# Mutating an antibody Fv against the ribonuclease P protein of Geotalea uraniireducens

The surface this antibody covers on the ribonuclease P protein component of Geotalea uraniireducens is a patch of β-strands, bordered by loops and parts of helices. Lysines and arginines surround a histidine and a few aliphatic side chains. All structures and outcomes here come from a computational model, so treat them as plausible predictions that no experiment has checked.

Target sequence: MKQFAFPKYERLLKRSEFVQFTNARQRIHTAHFILLWTHTEDSTLKIGITVSRKVGNSVIRNRVKRLVREFYRLNKSRFVMAHYNIIAKKGAEQLDFQRLSRELANVLERLHK

Starting Fv: VH: EVQLVESGGGLVQPGGSLRLSCAASEFTVSDYNMSWVRQAPGKGLEWVSVIYTEGSTSYADSVKGRFTISRDNSKNTLYLQMNSLRAEDTGVYYCAREQSLIFVYWGQGTLVTVSS VL: DIQMTQSPSSLSASVGDRVTITCQASQDEYSELNWYQQKPGKAPKLLIFDGKNLQTGVPSRFSASGSGTDFTFTISSLQPEDIATYYCHQFNLDEFTFGQGTRLEIK

The predicted pose of the binder on its target:
């Protein structure tokens, strides 16, 4: 239903929207991801996904993006209201959804601390 | 105050092995990404390895396959198992706690000398 | 992979001088640099994080600026206790990368 959707208003799409993370001090680093986030005055939830070119070609990078989107859709309620850039690093191409989900779930637990 | 204390360094012949330890106090080692950083005599800092909070690990190419990072949460201690040691592994080995891509807390270092 | 090139490799300056150290990344990773001080026989100490922010207890004579691939670290008025080696550090998307260091000596 709508609670598992990823509508356009929850997405960061334009380069200009990503510059807000240039000096983000709120960061979590894991084996395959960096999560950057910043609070906004309107307390909205928006997700951007960045995949390093070292992950692979566009097919490989798009697969990683789809897996991250699936994680977000299924775990949306666990996110603090903020704007996020979820950055996939080299090696993320080796993850299946279960391993990706376990790693990003650990990130969500660290957000709530 | 947060403290990191390395031990286990010493003189070893090429091809030999050592295990370094880093005892942590005032924080739980599994709550942070923990790294080893080394420094050859008169040279700069070189990142060696990290263990992430979820338990996965990563290594610099220069040590891959020879070094293993691990932790024992019951002892609140980080380890570096170094096998097949080479002369270029000589240096001071620091453990460091990473937070938000920054190494704020460092140990005093332990010296490893690989020499015939 | 990302390389960090510091310049100069060493320098000598007098107490009171303005000292400038540069760090150049081989490609733009869209992240800021950290700067560490290492005094002889001691562990590195964080001075500046995320581009320009002073770590607690660090004197205001230390500053940093820059973006993209070109970064600058400055000591506005060199003090005797500033003799050390200085390292830039950037997390790139694949690994932690340190510059090779700049050894600062007092004339």

Numbering runs sequentially along each chain and follows no antibody scheme. Binder residues are labelled heavy or light, and all others belong to the target. Each variant is built on and compared with the reference, meaning the best design up to that point.

## Heavy Y52D

Heavy Tyr52, in CDR-H2, lies against His29, Thr30 and Ala31, where a target strand runs into a loop. Bearing the Y52D substitution, the binder is predicted to bind much less strongly. The model finds no reliable placement for it. Aspartate might seem suited to a basic target, but it probably cannot replace the broad contact of the ring.

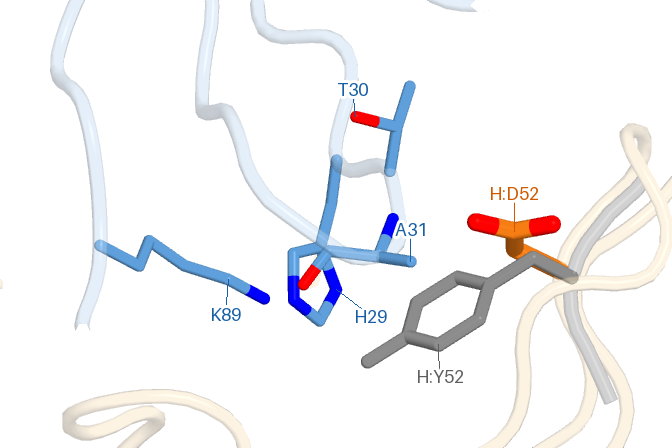
Heavy Y52D overlaid on the reference pose near His29, Thr30, Ala31 and Lys89, with the old side chain gray, the new one orange and target residues blue. Here and below, any dashes link polar atoms that lie close in one sampled model; the description keeps to bonds found in a majority of the models.

## Heavy E54R

Heavy Glu54, also in CDR-H2, hydrogen bonds to the backbone of Ala31 and touches Asn106, while sitting near the like-charged Glu103. For the binder carrying E54R, predicted association is strongly disfavored relative to the reference. No dependable pose emerges. Reversing the charge looks attractive on paper, but keeping the backbone hydrogen bond may matter more than relieving the repulsion.

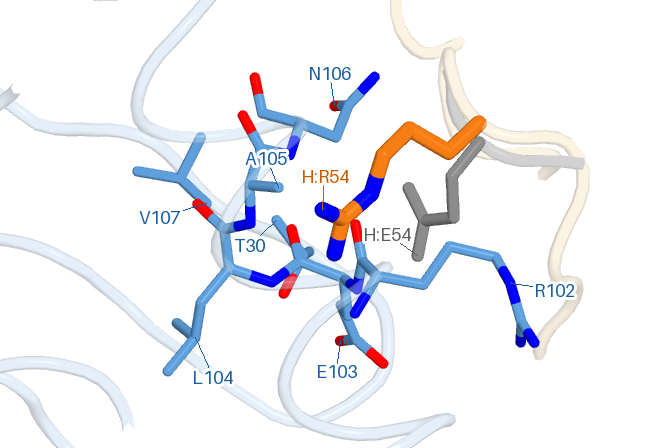
Heavy E54R overlaid on the reference pose, with Thr30, Glu103 and Asn106.

## Heavy Y52I

Isoleucine now replaces the heavy Tyr52 ring that covers His29, Thr30 and Ala31. The Y52I variant is predicted to bind far worse, and its position on the target is uncertain. Hydrophobicity alone seems insufficient, as a short, branched side chain lacks tyrosine's reach and flat face.

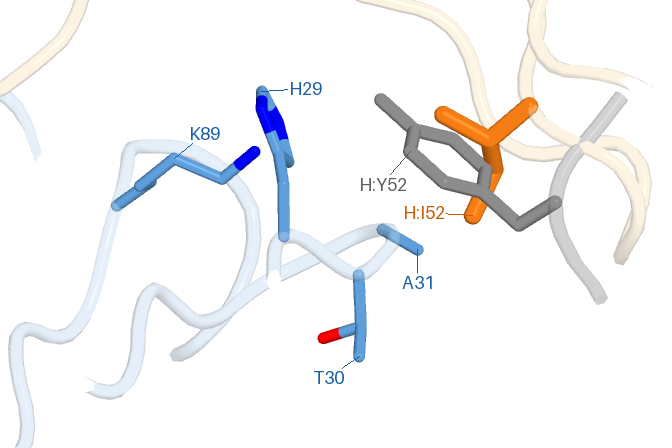
Heavy Y52I with His29, Thr30, Ala31 and Lys89.

## Heavy S56A, light N53K and light N92S

Heavy Ser56 grazes Ala31, light Asn53 in CDR-L2 rests against Arg25 and hydrogen bonds to it, and light Asn92 has no lasting target contact. These mutations leave the modelled hold on the target about as it was, so the reference stays.

Heavy Ala56 still grazes Ala31, light Ser92 stays clear of the target, and heavy Glu54 gains contact with Thr30. Light Lys53 gives up the hydrogen bond and puts a positive charge near Arg25. That bond appears dispensable, although the accompanying changes could mask a cost.

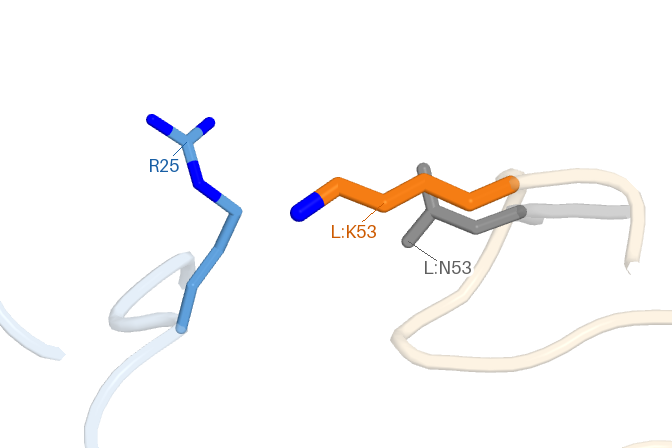
Light N53K beside Arg25.

## Heavy E54I, light D50N and light F91Y

Heavy Glu54 bonds to the Ala31 backbone, light Asp50 in CDR-L2 forms a salt bridge with Arg27, and light Phe91 in CDR-L3 nestles against His29, Ile34 and Lys89. With these substitutions, the binder is expected to bind much less strongly. It has no trustworthy pose. Isoleucine offers no side-chain hydrogen bond, asparagine lacks the charge, and tyrosine brings a hydroxyl near the nonpolar Ile34. Any of these could be responsible.

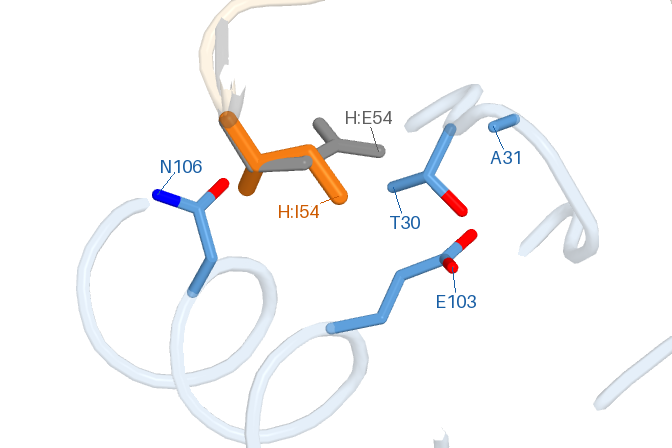
Heavy E54I overlaid on the reference pose, with Thr30, Ala31, Glu103 and Asn106.

## Heavy Y52W

This mutation puts a larger aromatic in place of heavy Tyr52, over His29, Thr30 and Ala31. For the binder carrying Y52W, computed association is heavily disfavored. The model cannot settle on a binding mode. Since smaller replacements also fare badly, the site probably selects for tyrosine's particular size and shape.

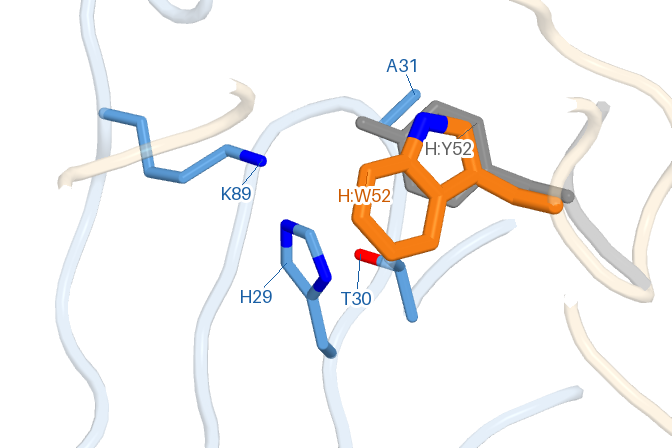
Heavy Y52W overlaid on the reference pose, with His29, Thr30, Ala31 and Lys89.

## Heavy L101Q

Heavy Leu101, in CDR-H3, leans against Arg27 and His29 on a target strand. The L101Q variant is predicted to bind much worse, with no convincing pose. Leucine likely suits the histidine ring and the aliphatic stem of the arginine, whereas a polar amide would shed water there without an assured hydrogen-bond partner.

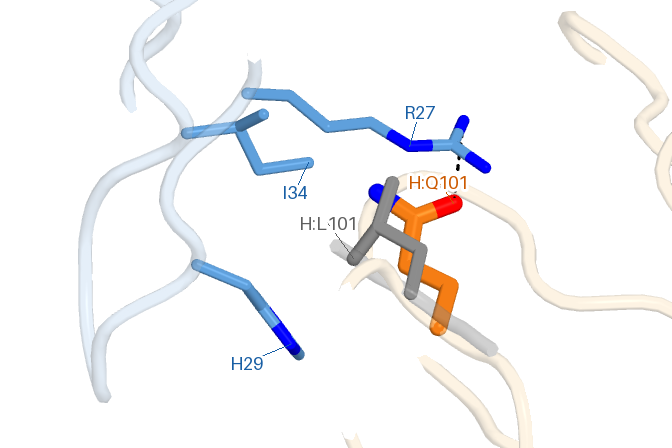
Heavy L101Q with Arg27, His29 and Ile34.

## Light E32Y, D50H and N53Y

Light Glu32, in CDR-L1, only brushes Asn23, while light Asp50 pairs with Arg27 and light Asn53 bonds to Arg25. The combination leaves the predicted hold far looser than that of the reference. The complex is too uncertain to read contacts from. Trading two acids for rings beside these arginines plausibly hurts, but the individual effects cannot be separated.

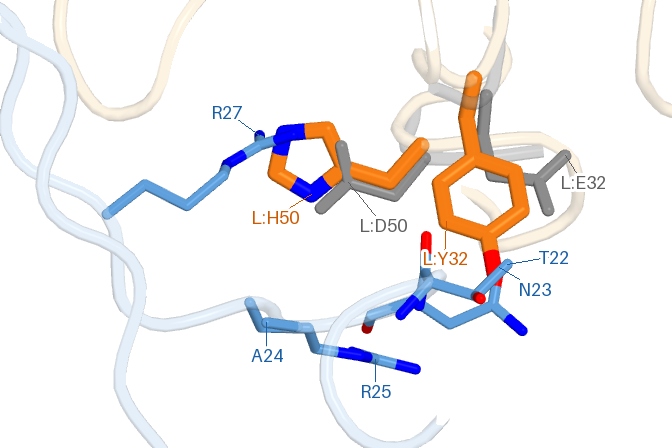
Light E32Y and D50H overlaid on the reference pose, near Asn23, Arg25 and Arg27.

## Heavy E54W, light D50Q and light L93N

Heavy Glu54 holds the Ala31 backbone, light Asp50 bridges to Arg27, and light Leu93 in CDR-L3 contacts Ser52 and Ile87. Bearing these substitutions, the binder is modelled as binding much less strongly. Its placement is unresolved. A hydrogen bond, a charge pair and a hydrophobic contact are all put at risk, so this says little about light Leu93 alone.

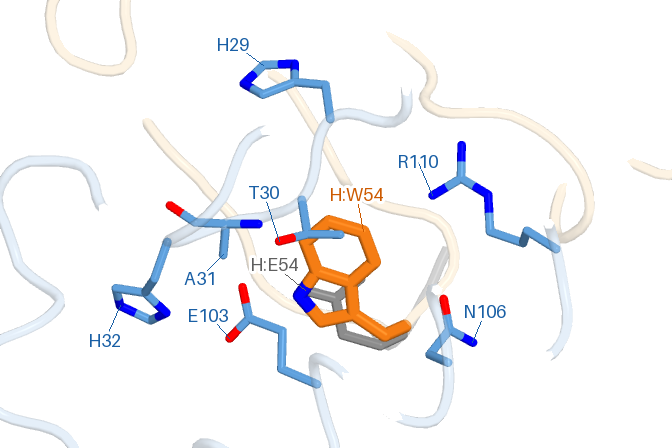
Heavy E54W overlaid on the reference pose, with Ala31, Glu103, Asn106 and Arg110.

## Light E32L, D94E and F96W

Light Glu32 brushes Asn23. In CDR-L3, light Asp94 lies against Lys54 and Lys90, forming a salt bridge with Lys54, and light Phe96 contacts His29. For the binder carrying all three mutations, predicted association is favored, and this variant becomes the reference.

Light Glu94 now forms salt bridges with both lysines, presumably thanks to its extra methylene. Light Trp96 keeps the His29 contact, and light Leu32 skims Thr22, Asn23 and Arg27. Backbone hydrogen bonds appear from light Asn92 to Lys54 and from light Leu93 to Lys90. Heavy Leu101 reaches Ile34, while heavy Thr53 loses its bond to Asn106. CDR-L3 seems better seated, but no single mutation can take the credit.

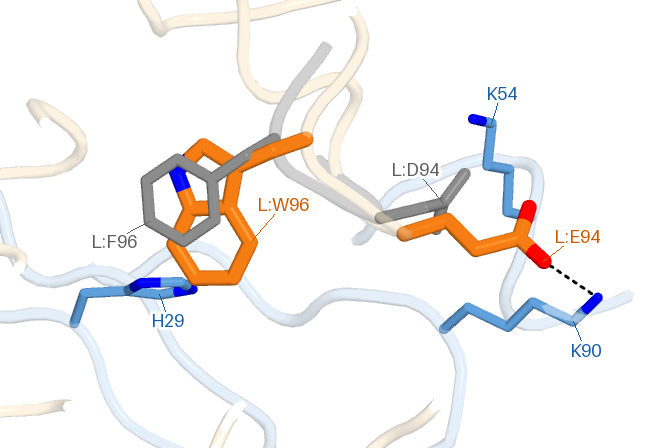
Light D94E and F96W with His29, Lys54 and Lys90.

## Heavy S100T, heavy L101I and light L32R

Heavy Ser100, in CDR-H3, hydrogen bonds with Arg27, heavy Leu101 sits against His29 and Ile34, and light Leu32 skims Thr22, Asn23 and Arg27. This variant is predicted to bind far worse, and no credible pose is found. Adjacent β-branched residues may distort CDR-H3, or the new arginine may be repelled by Arg27.

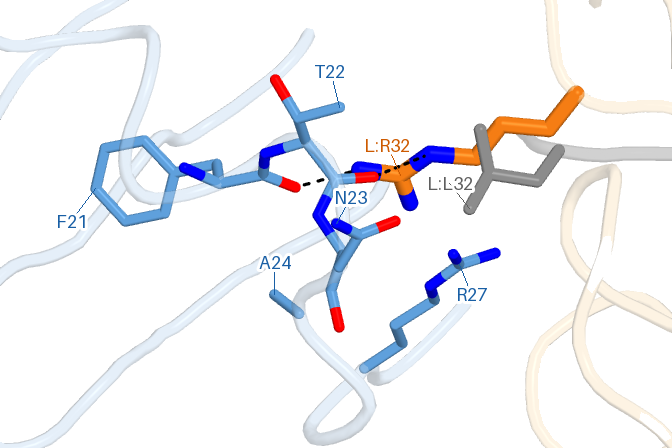
Light L32R with Thr22, Asn23 and Arg27.

## Heavy Y52T

In the current reference, heavy Tyr52 covers His29, Thr30 and Ala31 and also hydrogen bonds to Lys89. Y52T leaves the computed hold much looser. The binder has no well-defined position. Threonine retains a hydroxyl but is probably too short to stand in for tyrosine, consistent with a need for the whole side chain.

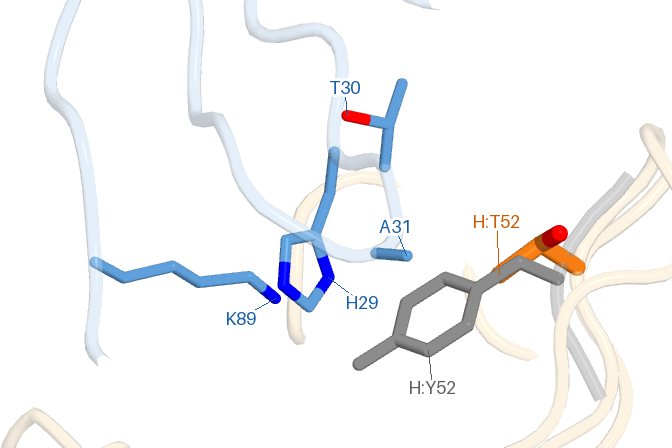
Heavy Y52T overlaid on the reference pose, with His29, Thr30, Ala31 and Lys89.

## Heavy Y52W, light Y30F and light F91Y

Heavy Tyr52 spans His29 to Ala31 and bonds to Lys89. Light Tyr30, in CDR-L1, rests on Leu36 and Ile87, and light Phe91 meets His29, Ile34 and Lys89. With these aromatic swaps, the binder is predicted to bind much less strongly, and the model cannot place it reliably. Heavy Y52W was very unfavorable alone and could account for the result, which leaves the light-chain mutations unjudged.

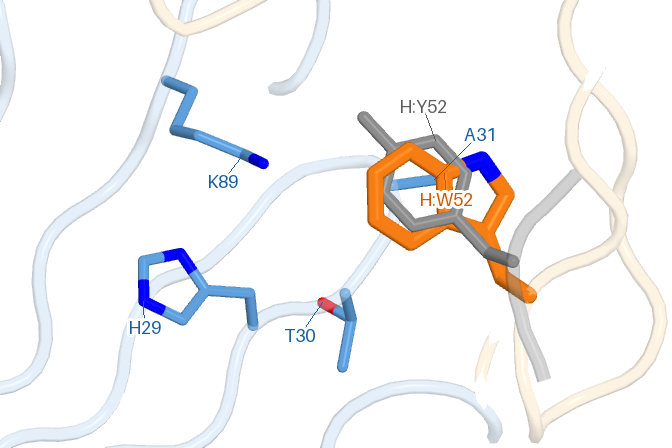
Heavy Y52W with His29, Thr30, Ala31 and Lys89.

## Light Y30F

Here the only change is removal of the hydroxyl from light Tyr30, whose ring rests on Leu36 and Ile87. For the binder carrying Y30F, modelled association is favored over the reference, and the mutation is carried forward.

Light Phe30 keeps those contacts and adds Ile34. These strand residues form a hydrophobic patch, where a ring with no hydroxyl to desolvate can probably settle more snugly. The previous variant shows how a useful mutation can be hidden by its companions.

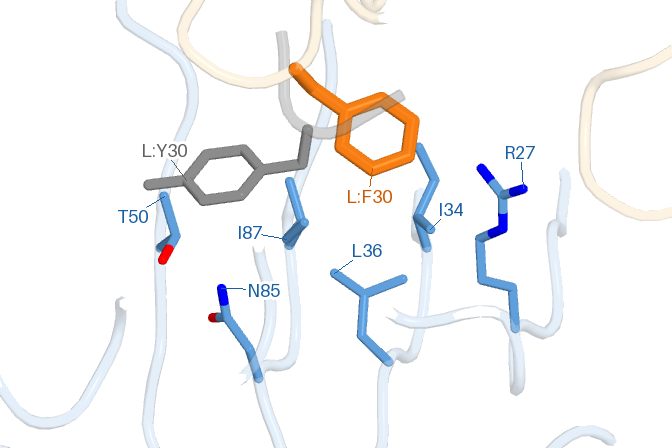
Light Y30F with Ile34, Leu36 and Ile87.

## Heavy I102T, light G51A and light E94D

Heavy Ile102 just reaches Arg27, light Gly51 makes no persistent target contact, and light Glu94 bridges to Lys54 and Lys90. The variant is predicted to bind better and becomes the reference.

Heavy Thr102 grazes Arg25, light Ala51 stays off the target, and the restored light Asp94 pairs only with Lys54. Elsewhere, heavy Ser100 bonds to the Arg25 backbone, heavy Leu101 regains Arg27, and light Glu29 bonds to Ser52. Light Phe91 loses Lys89, and light Leu93 loses Ser52 and its backbone bond with Lys90.

This mixed exchange does not clearly explain the gain, though subtle loop repositioning is possible. It does suggest that the Lys90 salt bridge is optional.

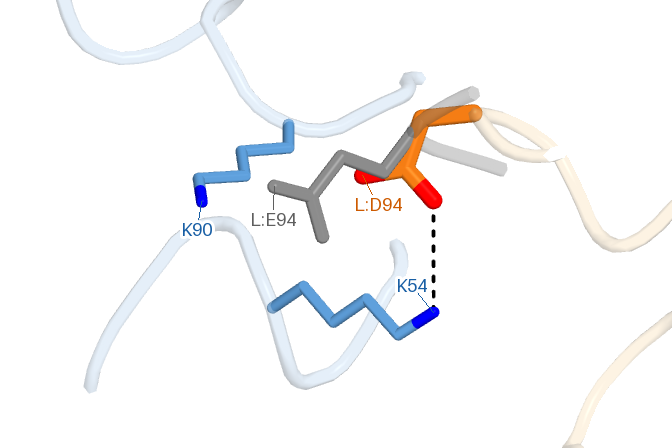
Light E94D with Lys54 and Lys90.

## Light D50Q

Light Asp50 forms the salt bridge with Arg27 and is now mutated on its own. D50Q leaves the predicted hold far looser than that of the reference.

Light Gln50 lies against Arg25, and the salt bridge is gone. Heavy Ser100 loses its backbone bond to Arg27, heavy Glu98 its contact with His29, and light Glu29 its bond to Ser52. Gained contacts of light Phe30 with Thr50 and light Trp96 with His29 do not compensate. The carboxylate likely anchors Arg27, which fits the poor showing of every variant with asparagine, histidine or glutamine here.

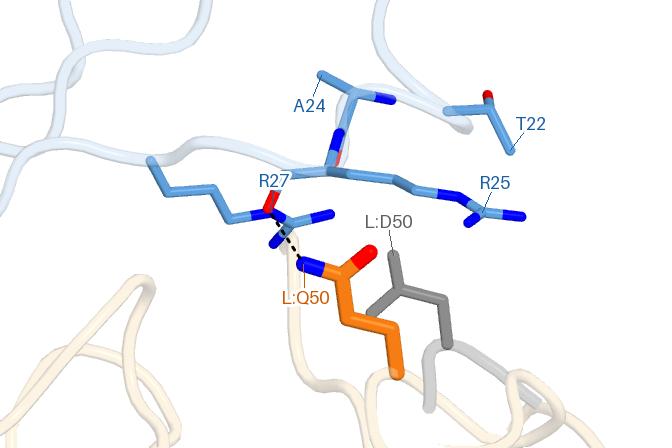
Light D50Q with Arg25 and Arg27.

## Heavy E54V, heavy S100W and light W96N

Heavy Glu54 touches Thr30 and bonds to the Ala31 backbone, heavy Ser100 hydrogen bonds with Arg25 and Arg27, and light Trp96 lightly contacts His29. Bearing these substitutions, the binder is expected to bind much less strongly. No reliable complex emerges. Valine cannot make glutamate's hydrogen bond, and tryptophan may be too bulky for serine's close approach, but the cause is not isolated.

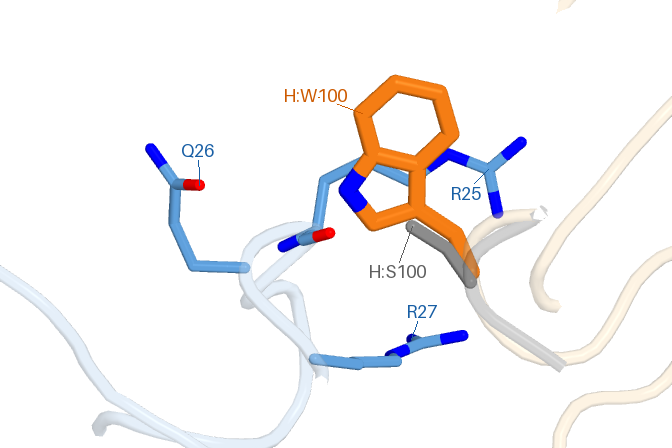
Heavy S100W overlaid on the reference pose, with Arg25, Gln26 and Arg27.

## The resulting design

The best design overall carries heavy I102T and light Y30F, E32L, G51A and F96W, with light position 94 back at aspartate. It is predicted to bind far better than the starting Fv, although confidence in its modelled interface is only moderate.

Final Fv: VH: EVQLVESGGGLVQPGGSLRLSCAASEFTVSDYNMSWVRQAPGKGLEWVSVIYTEGSTSYADSVKGRFTISRDNSKNTLYLQMNSLRAEDTGVYYCAREQSLTFVYWGQGTLVTVSS VL: DIQMTQSPSSLSASVGDRVTITCQASQDEFSLLNWYQQKPGKAPKLLIFDAKNLQTGVPSRFSASGSGTDFTFTISSLQPEDIATYYCHQFNLDEWTFGQGTRLEIK

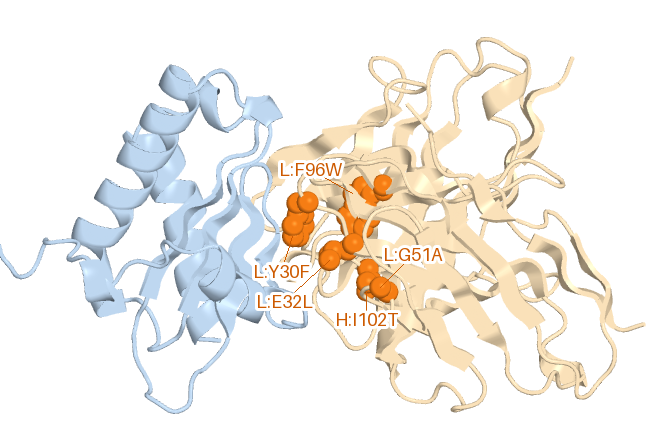
The final complex, with the target pale blue, the binder pale orange and side chains that differ from the start as orange spheres.

## What this target wants from a binder

The predictions favor well-fitted aromatic and aliphatic side chains over the strands and the adjoining loop. The clearest cases are tyrosine at heavy 52 against His29 to Ala31, leucine at heavy 101 against Arg27, His29 and Ile34, and phenylalanine at light 30 on Ile34, Leu36 and Ile87. Light Phe91 and Leu93 extend this packing, though neither is tested alone.

Around that core, the predictions favor acids facing basic residues, above all light Asp50 opposite Arg27. Light 94 pairs with Lys54 as either aspartate or glutamate. The final model also pairs light Asp28 with Lys54, light Glu29 with Arg53 and heavy Asp31 with Lys113. Heavy Glu54 appears worth keeping for its bond to the Ala31 backbone despite nearby Glu103, as does the small heavy Ser100 beside Arg25 and Arg27.

The changes to avoid, by these predictions, are resizing heavy Tyr52, making heavy Leu101 polar, neutralizing light Asp50 and reversing the charge of heavy Glu54. The gains come from modest adjustments that leave those anchors in place.